# Side-chain swaps in a minibinder against a PAAR domain protein

The starting design is an 89-residue minibinder that sets two helices, several strands and their loops against a PAAR domain-containing protein from Enterobacterales. All complexes here are modeled, and all binding outcomes are predicted from them, not measured.

Target: MERQYDNELTPELLARLNHSSFTAEELAELDDEVRALVAEQEASRRQHPIIAIYRPAVAGCLTRNGGTGDEFNPDSEKGRKIRLKNGVWASVLTESCTVSYPDGSHARIVSSAGNRNRLNGQGVAVVGSILDNGDEIISTPQGSNIMIVREGAMLPDDFLVTPGV

Starting design: SKDVEKAEREIQKLVNLAKREIKKLKIKDKEKKRQDVIKLMASFYSNLYEGGGKLYIVTQVNKKKDYATFAIDLDTFKLTFVESTVKPN

Predicted structure:
């Protein structure tokens, strides 16, 4: 059973996300110009702290009412996959991708990251995305890709908006 | 779009800097090269993901909340434009 990840911004996760991408030894190995650029960018990020995260939903994501996001085999040029910790590659889900229930019924994803993150013209689904039956994606089996929202960021008008109603 | 072109040039500059560092440090290991490029991009961009041998970068390209997606091939380090929300005429 794959580990599931949600949008909770725990102190431990926040500390990891705020950690520099470079160790002190790695920083010392960089050219002076590159090291200065990295330091400047990291300082800028400290002035705009992380206030929320959203995790892209992949196949195997779970919904509040017991649904599971369906895997599909997109054309390699039109789809993207994320490698899970168990080594399996899972497709990134978008608007119009399906969720299956144990009773054999289906639902479709209708809200997404919108213009913040599109894949082949369709908004990428995230934990928090809504389905056409009113269900909600509550977790995803991938933990490596995180959409970070910082203080002062402007989200697109279509971010997590359910079309029509 | 000029907004998308500007964003692409900024990412290309960082890719070029990463390649220069790899050459200067004489790094030969493919995985080390990939991780160094990923680390540099992660210092500048928050919305990154890896798939199919590529690093994808999604970034805001103007104050109108338009976004663009770019891909860096992790074997060749070639940068390509994938898509954007900027409306064509």
């Amino acid at each position: 059973m794959e580990r599931q990840y949600d949008n909770e911004l725990t102190p431990e996760l926040l500390a990891r996300l705020n950690h520099s991408s470079f160790t002190a030894e790695e920083l010392a190995e960089l050219d002076d110009e590159v090291r200065a650029l990295v330091a400047e960018q990291e300082a800028s990020r400290r002035q705009h702290p992380i206030i929320a995260i959203y995790r892209p939903a992949v196949a195997g994501c779970l919904t509040r009412n017991g649904g599971t996001g369906d895997e599909f085999n997109p054309d390699s040029e039109k789809g993207r996959k994320i490698r899970l910790k168990n080594g399996v590659w899972a497709s990134v889900l978008t608007e119009s991708c399906t969720v299956s229930y144990p009773d054999g019924s289906h639902a479709r994803i209708v809200s997404s990251a919108g213009n913040r993150n599109r894949l082949n013209g369709q908004g990428v689904a995230v934990v928090g995305s809504i389905l056409d039956n009113g269900d909600e994606i509550i977790s995803t089996p991938q933990g490596s890709n995180i959409m970070i929202v910082r203080e002062g960021a402007m989200l697109p008008d279509d971010f997590l908006v359910t079309p029509g109603v | 779009s000029k907004d998308v072109e500007k964003a692409e040039r900024e990412i290309q500059k960082l890719v070029n800097l990463a390649k220069r560092e790899i050459k200067k440090l004489k790094i030969k290991d493919k995985e080390k090269k990939r991780q160094d490029v990923i680390k540099l991009m992660a210092s500048f961009y928050s919305n990154l993901y890896e798939g199919g041998g590529k690093l994808y970068i999604v970034t805001q390209v103007n104050k109108k909340k338009d976004y663009a997606t770019f891909a860096i091939d992790l074997d060749t380090f070639k940068l390509t434009f994938v898509e954007s929300t900027v409306k064509p005429n």

The binder's first helix lies by target D31, E33 and V34, and its second meets target F22, L37, Q41 and R45. Its strands reach target R80, N145 and the loop from N115 to G121. Each mutant is compared with its parent, the best design so far, and every swap is in the binder.

## 1. S46→D

Binder S46 sits in a loop against target I148. What does aspartate do here?

Prediction: The swap is computed to be favorable and is carried forward. D46 keeps that contact and forms salt bridges with target R45 and R150, so charge pairing probably explains the gain.

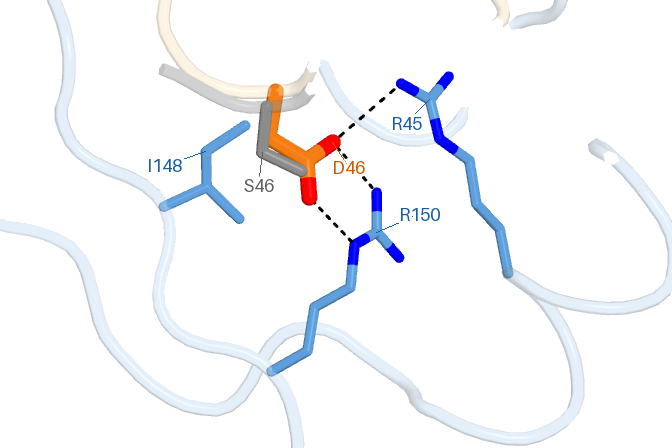
S46→D, with the old side chain gray, the new one orange, and target R45, I148 and R150 blue. Throughout, dashed lines are the polar contacts of just the one model drawn; the text goes by what most predictions agree on, which may be fewer bonds.

## 2. A42→E

In the binder's second helix, A42 hydrogen-bonds through its backbone to target R45. Does an acid help?

Prediction: It is predicted to be neutral, and the parent stays. E42 keeps the backbone bond and adds a hydrogen bond to target S21, but forms no salt bridge.

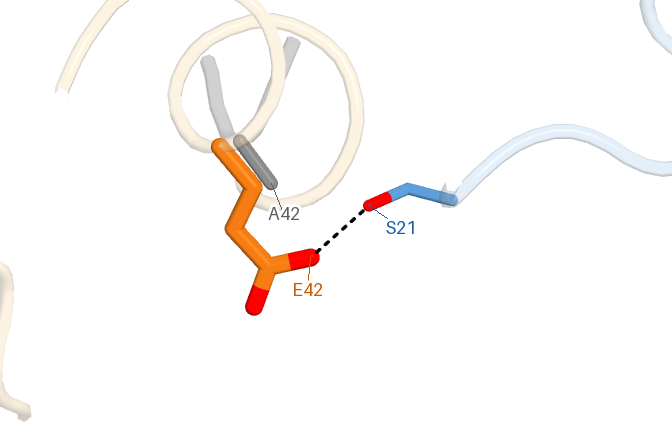
A42→E with target S21.

## 3. Y45→S

Binder loop residue Y45 also bonds to target R45 through its backbone. Can serine stand in?

Prediction: This mutant comes out behind in the prediction. The bond survives, and others appear with target I148 and R116, while binder K24 loses its salt bridge to target D31. The local contacts do not explain the decline; perhaps the ring supports the binder's loop.

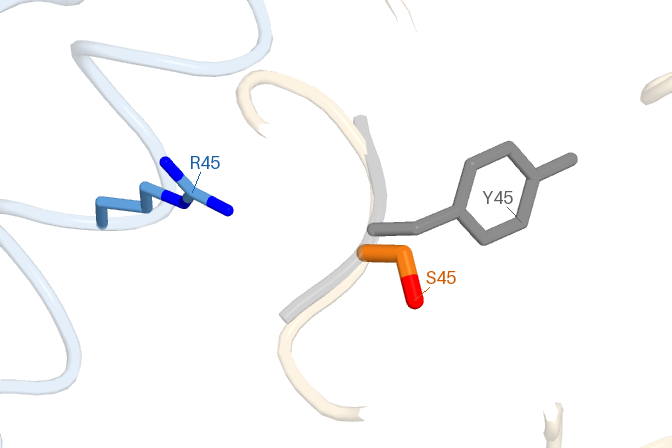
Y45→S with target R45.

## 4. K65→T

From a binder loop, K65 touches target M154 and L155, bonds to the latter's backbone and pairs with target D157. How does threonine fare?

Prediction: Affinity is expected to stay about level, so the parent stands. Both polar links go, but T65 rests on target M154 and P156, and binder L25 meets target E29, possibly compensating.

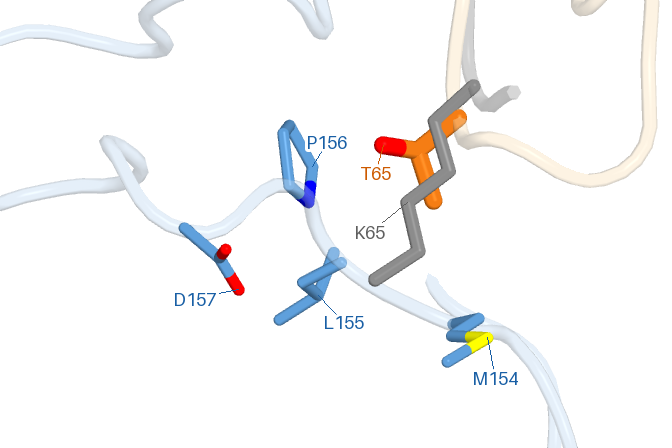
K65→T with target M154, L155, P156 and D157.

## 5. Y49→W

On the binder's first strand, Y49 lies against target R80 and N145 and hydrogen-bonds to the arginine. What follows from a larger ring?

Prediction: The swap is predicted to be harmless, but is not kept. W49 touches both residues without the hydrogen bond, and binder E83 loses its salt bridge to target R80. Packing may suffice here.

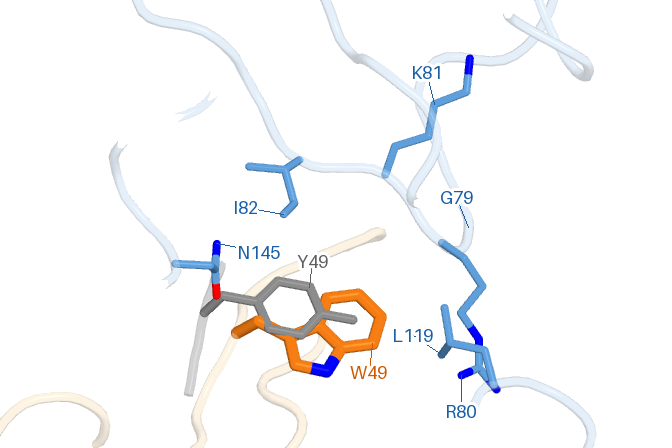
Y49→W with target residues including R80, I82 and N145.

## 6. E83→W

E83, on the binder's fourth strand, pairs with target R80, touches target R118 and L119, and bonds to the backbone of target N120 and G121. What if it becomes tryptophan?

Prediction: The mutant comes out even in the prediction, and E83 stays. W83 leans on target N115 and R118 and bonds to the latter's backbone, apparently a fair exchange.

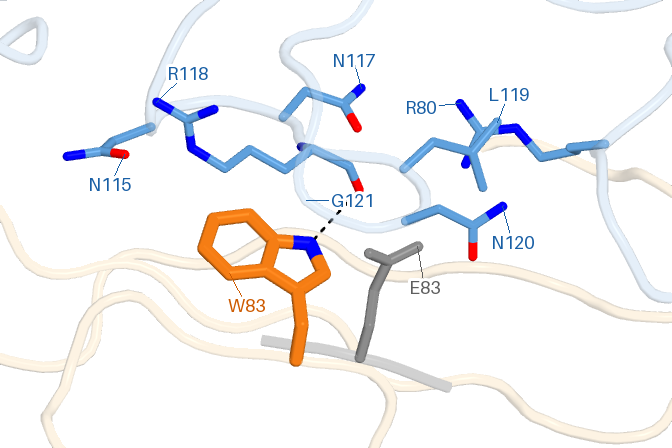
E83→W with target R80, N115 and N117 through G121.

## 7. Y67→E

Y67, on the binder's third strand, rests against target N115, R116 and P156. Does glutamate suit this spot?

Prediction: It is expected to reduce affinity sharply. The binder can no longer be placed reliably, so there are no contacts to interpret. One possibility is that the acid loses its surrounding water without finding a good partner.

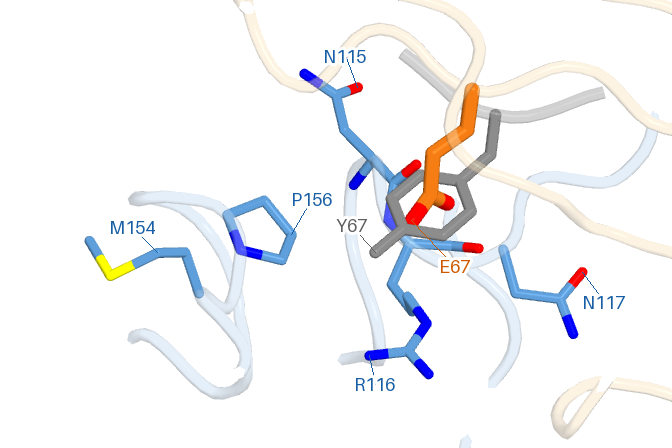
Y67→E with target residues including N115, R116 and P156.

## 8. K39→R + L40→D

Both binder residues touch target F22 from the second helix, and K39 also meets target S21 and pairs with target E26. What do the swaps do together?

Prediction: The pair is computed to be unfavorable. R39 preserves lysine's contacts, whereas D40 only grazes target F22. A charge beside that nonpolar ring is the likelier cause, though neither swap is tested alone.

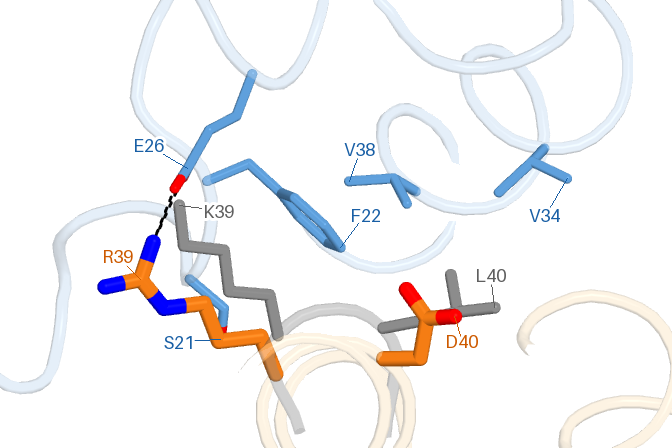
K39→R + L40→D with target S21, F22, E26, V34 and V38.

## 9. Y67→R

The parent still has Y67 against target N115, R116 and P156. How does a positive charge compare?

Prediction: Arginine is predicted to be deleterious. R67 touches only target R116, and the like charges probably repel. Binder K65 and E83 also lose their salt bridges.

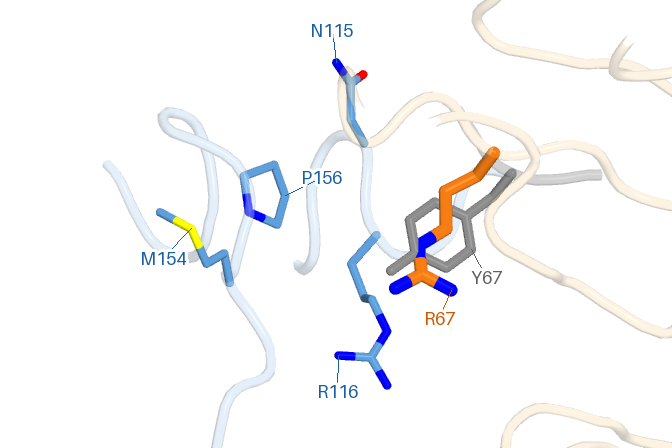
Y67→R with target N115, R116, M154 and P156.

## 10. S43→T

S43, in the binder's second helix, makes a backbone hydrogen bond to target R45. Does an extra methyl group matter?

Prediction: It is expected to enhance affinity, and this mutant becomes the parent. T43 keeps the bond, nestles against target V38 and Q41, and adds a backbone bond to the glutamine. The methyl likely fills a small gap beside the target helix.

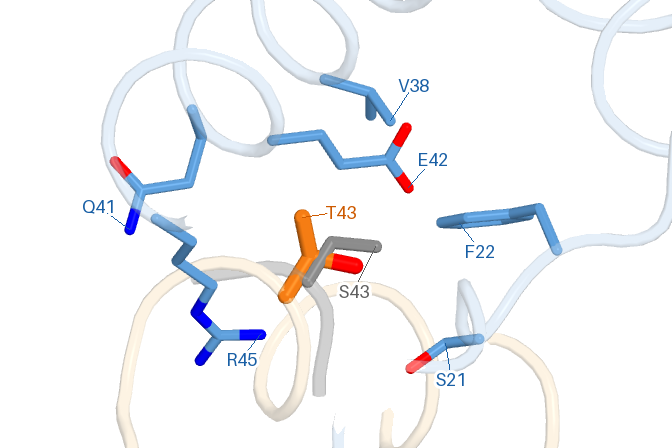
S43→T with target residues including V38, Q41 and R45.

## 11. D46→M

Binder D46 bridges target R45 and R150 and touches target I148. What happens with a flexible, nonpolar side chain?

Prediction: The mutant comes out far behind in the prediction. M46 touches only target R150, with both salt bridges gone, and binder T43 and K65 lose polar links too. This supports the inference that negative charge matters here.

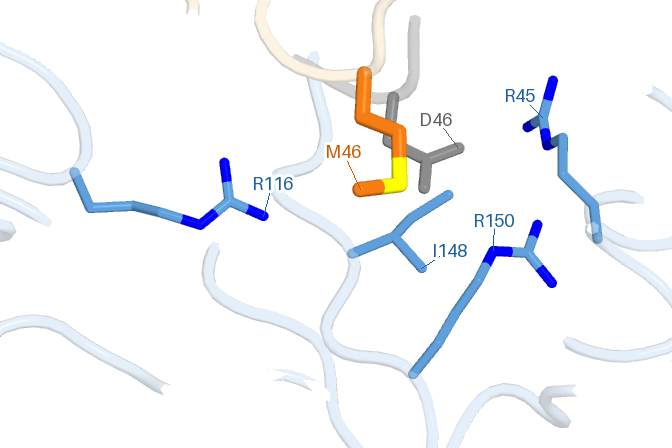
D46→M with target R45, R116, I148 and R150.

## 12. Y56→W

On the binder's second strand, Y56 lies against target R80. Is tryptophan any different?

Prediction: The swap is predicted to be neutral and is set aside. W56 makes the same contact, presumably because either ring offers arginine a flat surface.

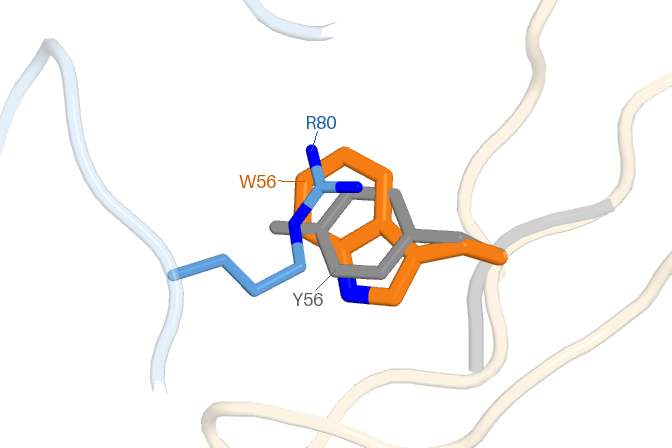
Y56→W with target R80.

## 13. V58→L

Along the same binder strand, V58 touches target N117. What does a longer side chain bring?

Prediction: Little change in affinity is expected, and valine stays. L58 still meets target N117, while binder Y49 slips off target N145. The added length seems to find no new partner.

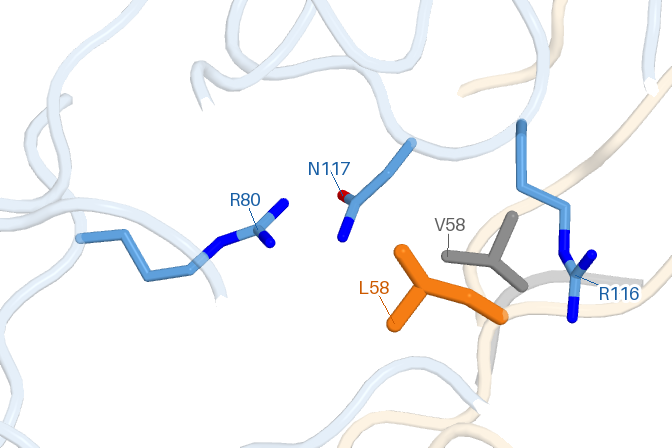
V58→L with target R80, R116 and N117.

## 14. F44→S

F44 ends the binder's second helix, covering target L37, V38 and Q41. How does a small polar residue do?

Prediction: Serine is computed to be strongly unfavorable. S44 retains only target Q41, which binder T43 now leaves. Binder L14 and T43 pick up target L37 and F22, respectively, but apparently cannot replace the ring's hydrophobic packing.

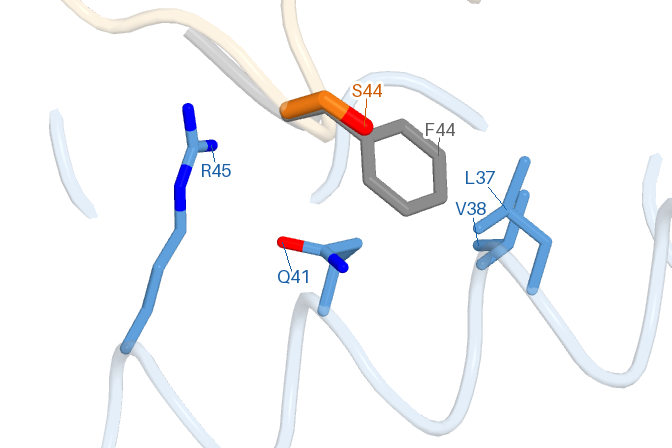
F44→S with target L37, V38, Q41 and R45.

## 15. K63→V

Binder loop residue K63 has no lasting contact with the target. Does valine alter anything?

Prediction: The mutant comes out level in the prediction and is not kept. V63 also stays unengaged, which probably explains the tie.

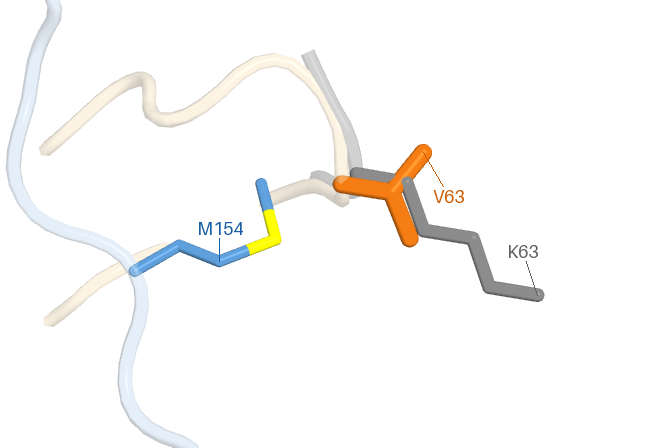
K63→V with target M154.

## 16. K13→R + Y49→M

K13, in the binder's first helix, has no regular target partner, while binder Y49 meets target R80 and N145. What is the combined effect?

Prediction: The pair is predicted to be neutral, leaving the parent unchanged. R13 finds no partner either. M49 loses tyrosine's hydrogen bond but additionally reaches target P56, I82 and V92, and binder E50 gains a backbone bond to target N145. These changes may cancel out.

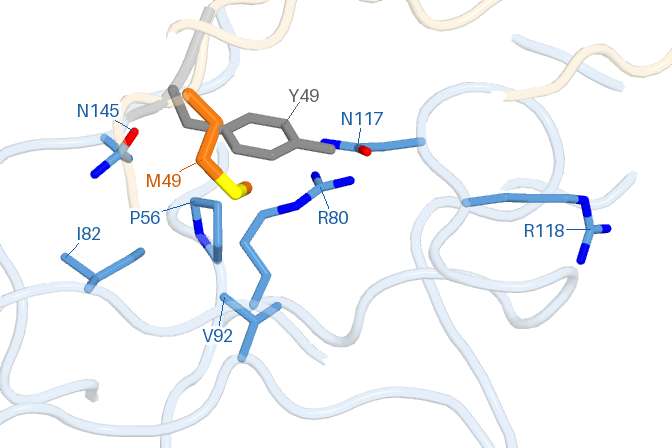
Y49→M with target residues including P56, R80, I82, V92 and N145.

## 17. L40→F

Binder L40 touches target F22 from the second helix. What does an aromatic ring do in its place?

Prediction: Phenylalanine is predicted to be harmless, though leucine stays. F40 settles on target V34 instead, seemingly trading one hydrophobic contact for another.

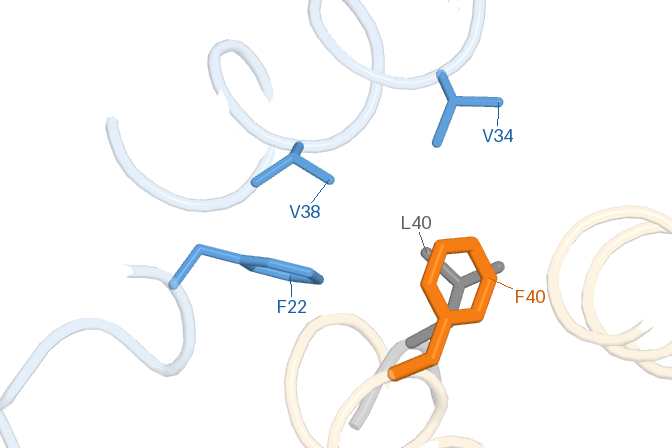
L40→F with target F22, V34 and V38.

## 18. K24→R + Y67→S

In the parent, first-helix K24 touches target D31, and third-strand Y67 meets target N115, R116 and P156. How does this combination fare?

Prediction: It comes out far ahead in the prediction, and both swaps are kept. R24 still touches target D31 and bonds to the backbone of target E29. S67 rests on target R116 and hydrogen-bonds to the backbone of target N115 and R116, including a backbone-to-backbone link with the asparagine. Binder Q60 also reaches target R116, while binder D46 and K65 give up some contacts.

A small, uncharged side chain may let the strand approach the target loop, and arginine offers more hydrogen-bond donors than lysine. Neither swap is tested alone, so the credit cannot be divided.

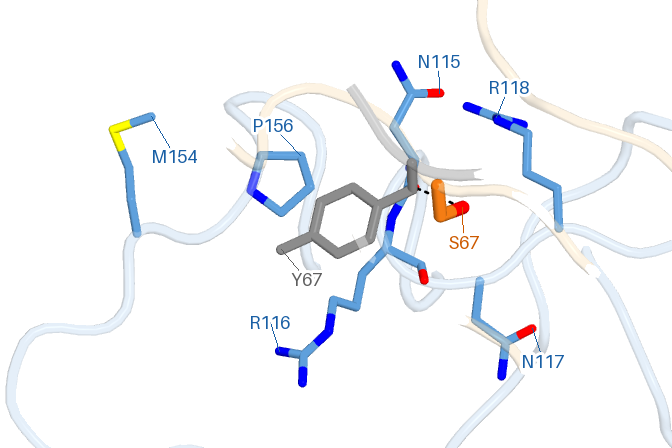
Y67→S with target N115 through R118, M154 and P156.

## What this target wants from a binder

The best design carries K24→R + S43→T + S46→D + Y67→S. It comes out far ahead of the start in the prediction, with a confidently modeled interface.

Final design: SKDVEKAEREIQKLVNLAKREIKRLKIKDKEKKRQDVIKLMATFYDNLYEGGGKLYIVTQVNKKKDSATFAIDLDTFKLTFVESTVKPN

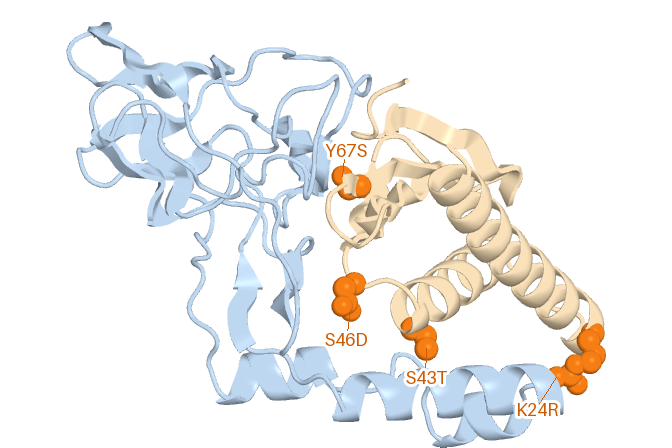
The final complex, with the target pale blue, the binder pale orange, and side chains that differ from the start as orange spheres.

The predictions favor an acid at binder position 46 to pair with target R45 and R150, a large hydrophobic group such as phenylalanine at 44 against target L37, and threonine at 43 against target V38 and Q41. They also favor serine at binder position 67 combined with arginine at 24, both bonding to the target's backbone, and keeping tyrosine at 45.

Binder position 40 appears to accept leucine or phenylalanine, 49 an aromatic residue or methionine, and 56 tyrosine or tryptophan. The swaps tried at binder positions 13, 42, 58, 63, 65 and 83 make little predicted difference.

In the binder, the predictions argue against shrinking F44 or Y45 to serine, replacing D46 with methionine, putting either charge at 67 and, less certainly, placing an acid at 40 beside target F22.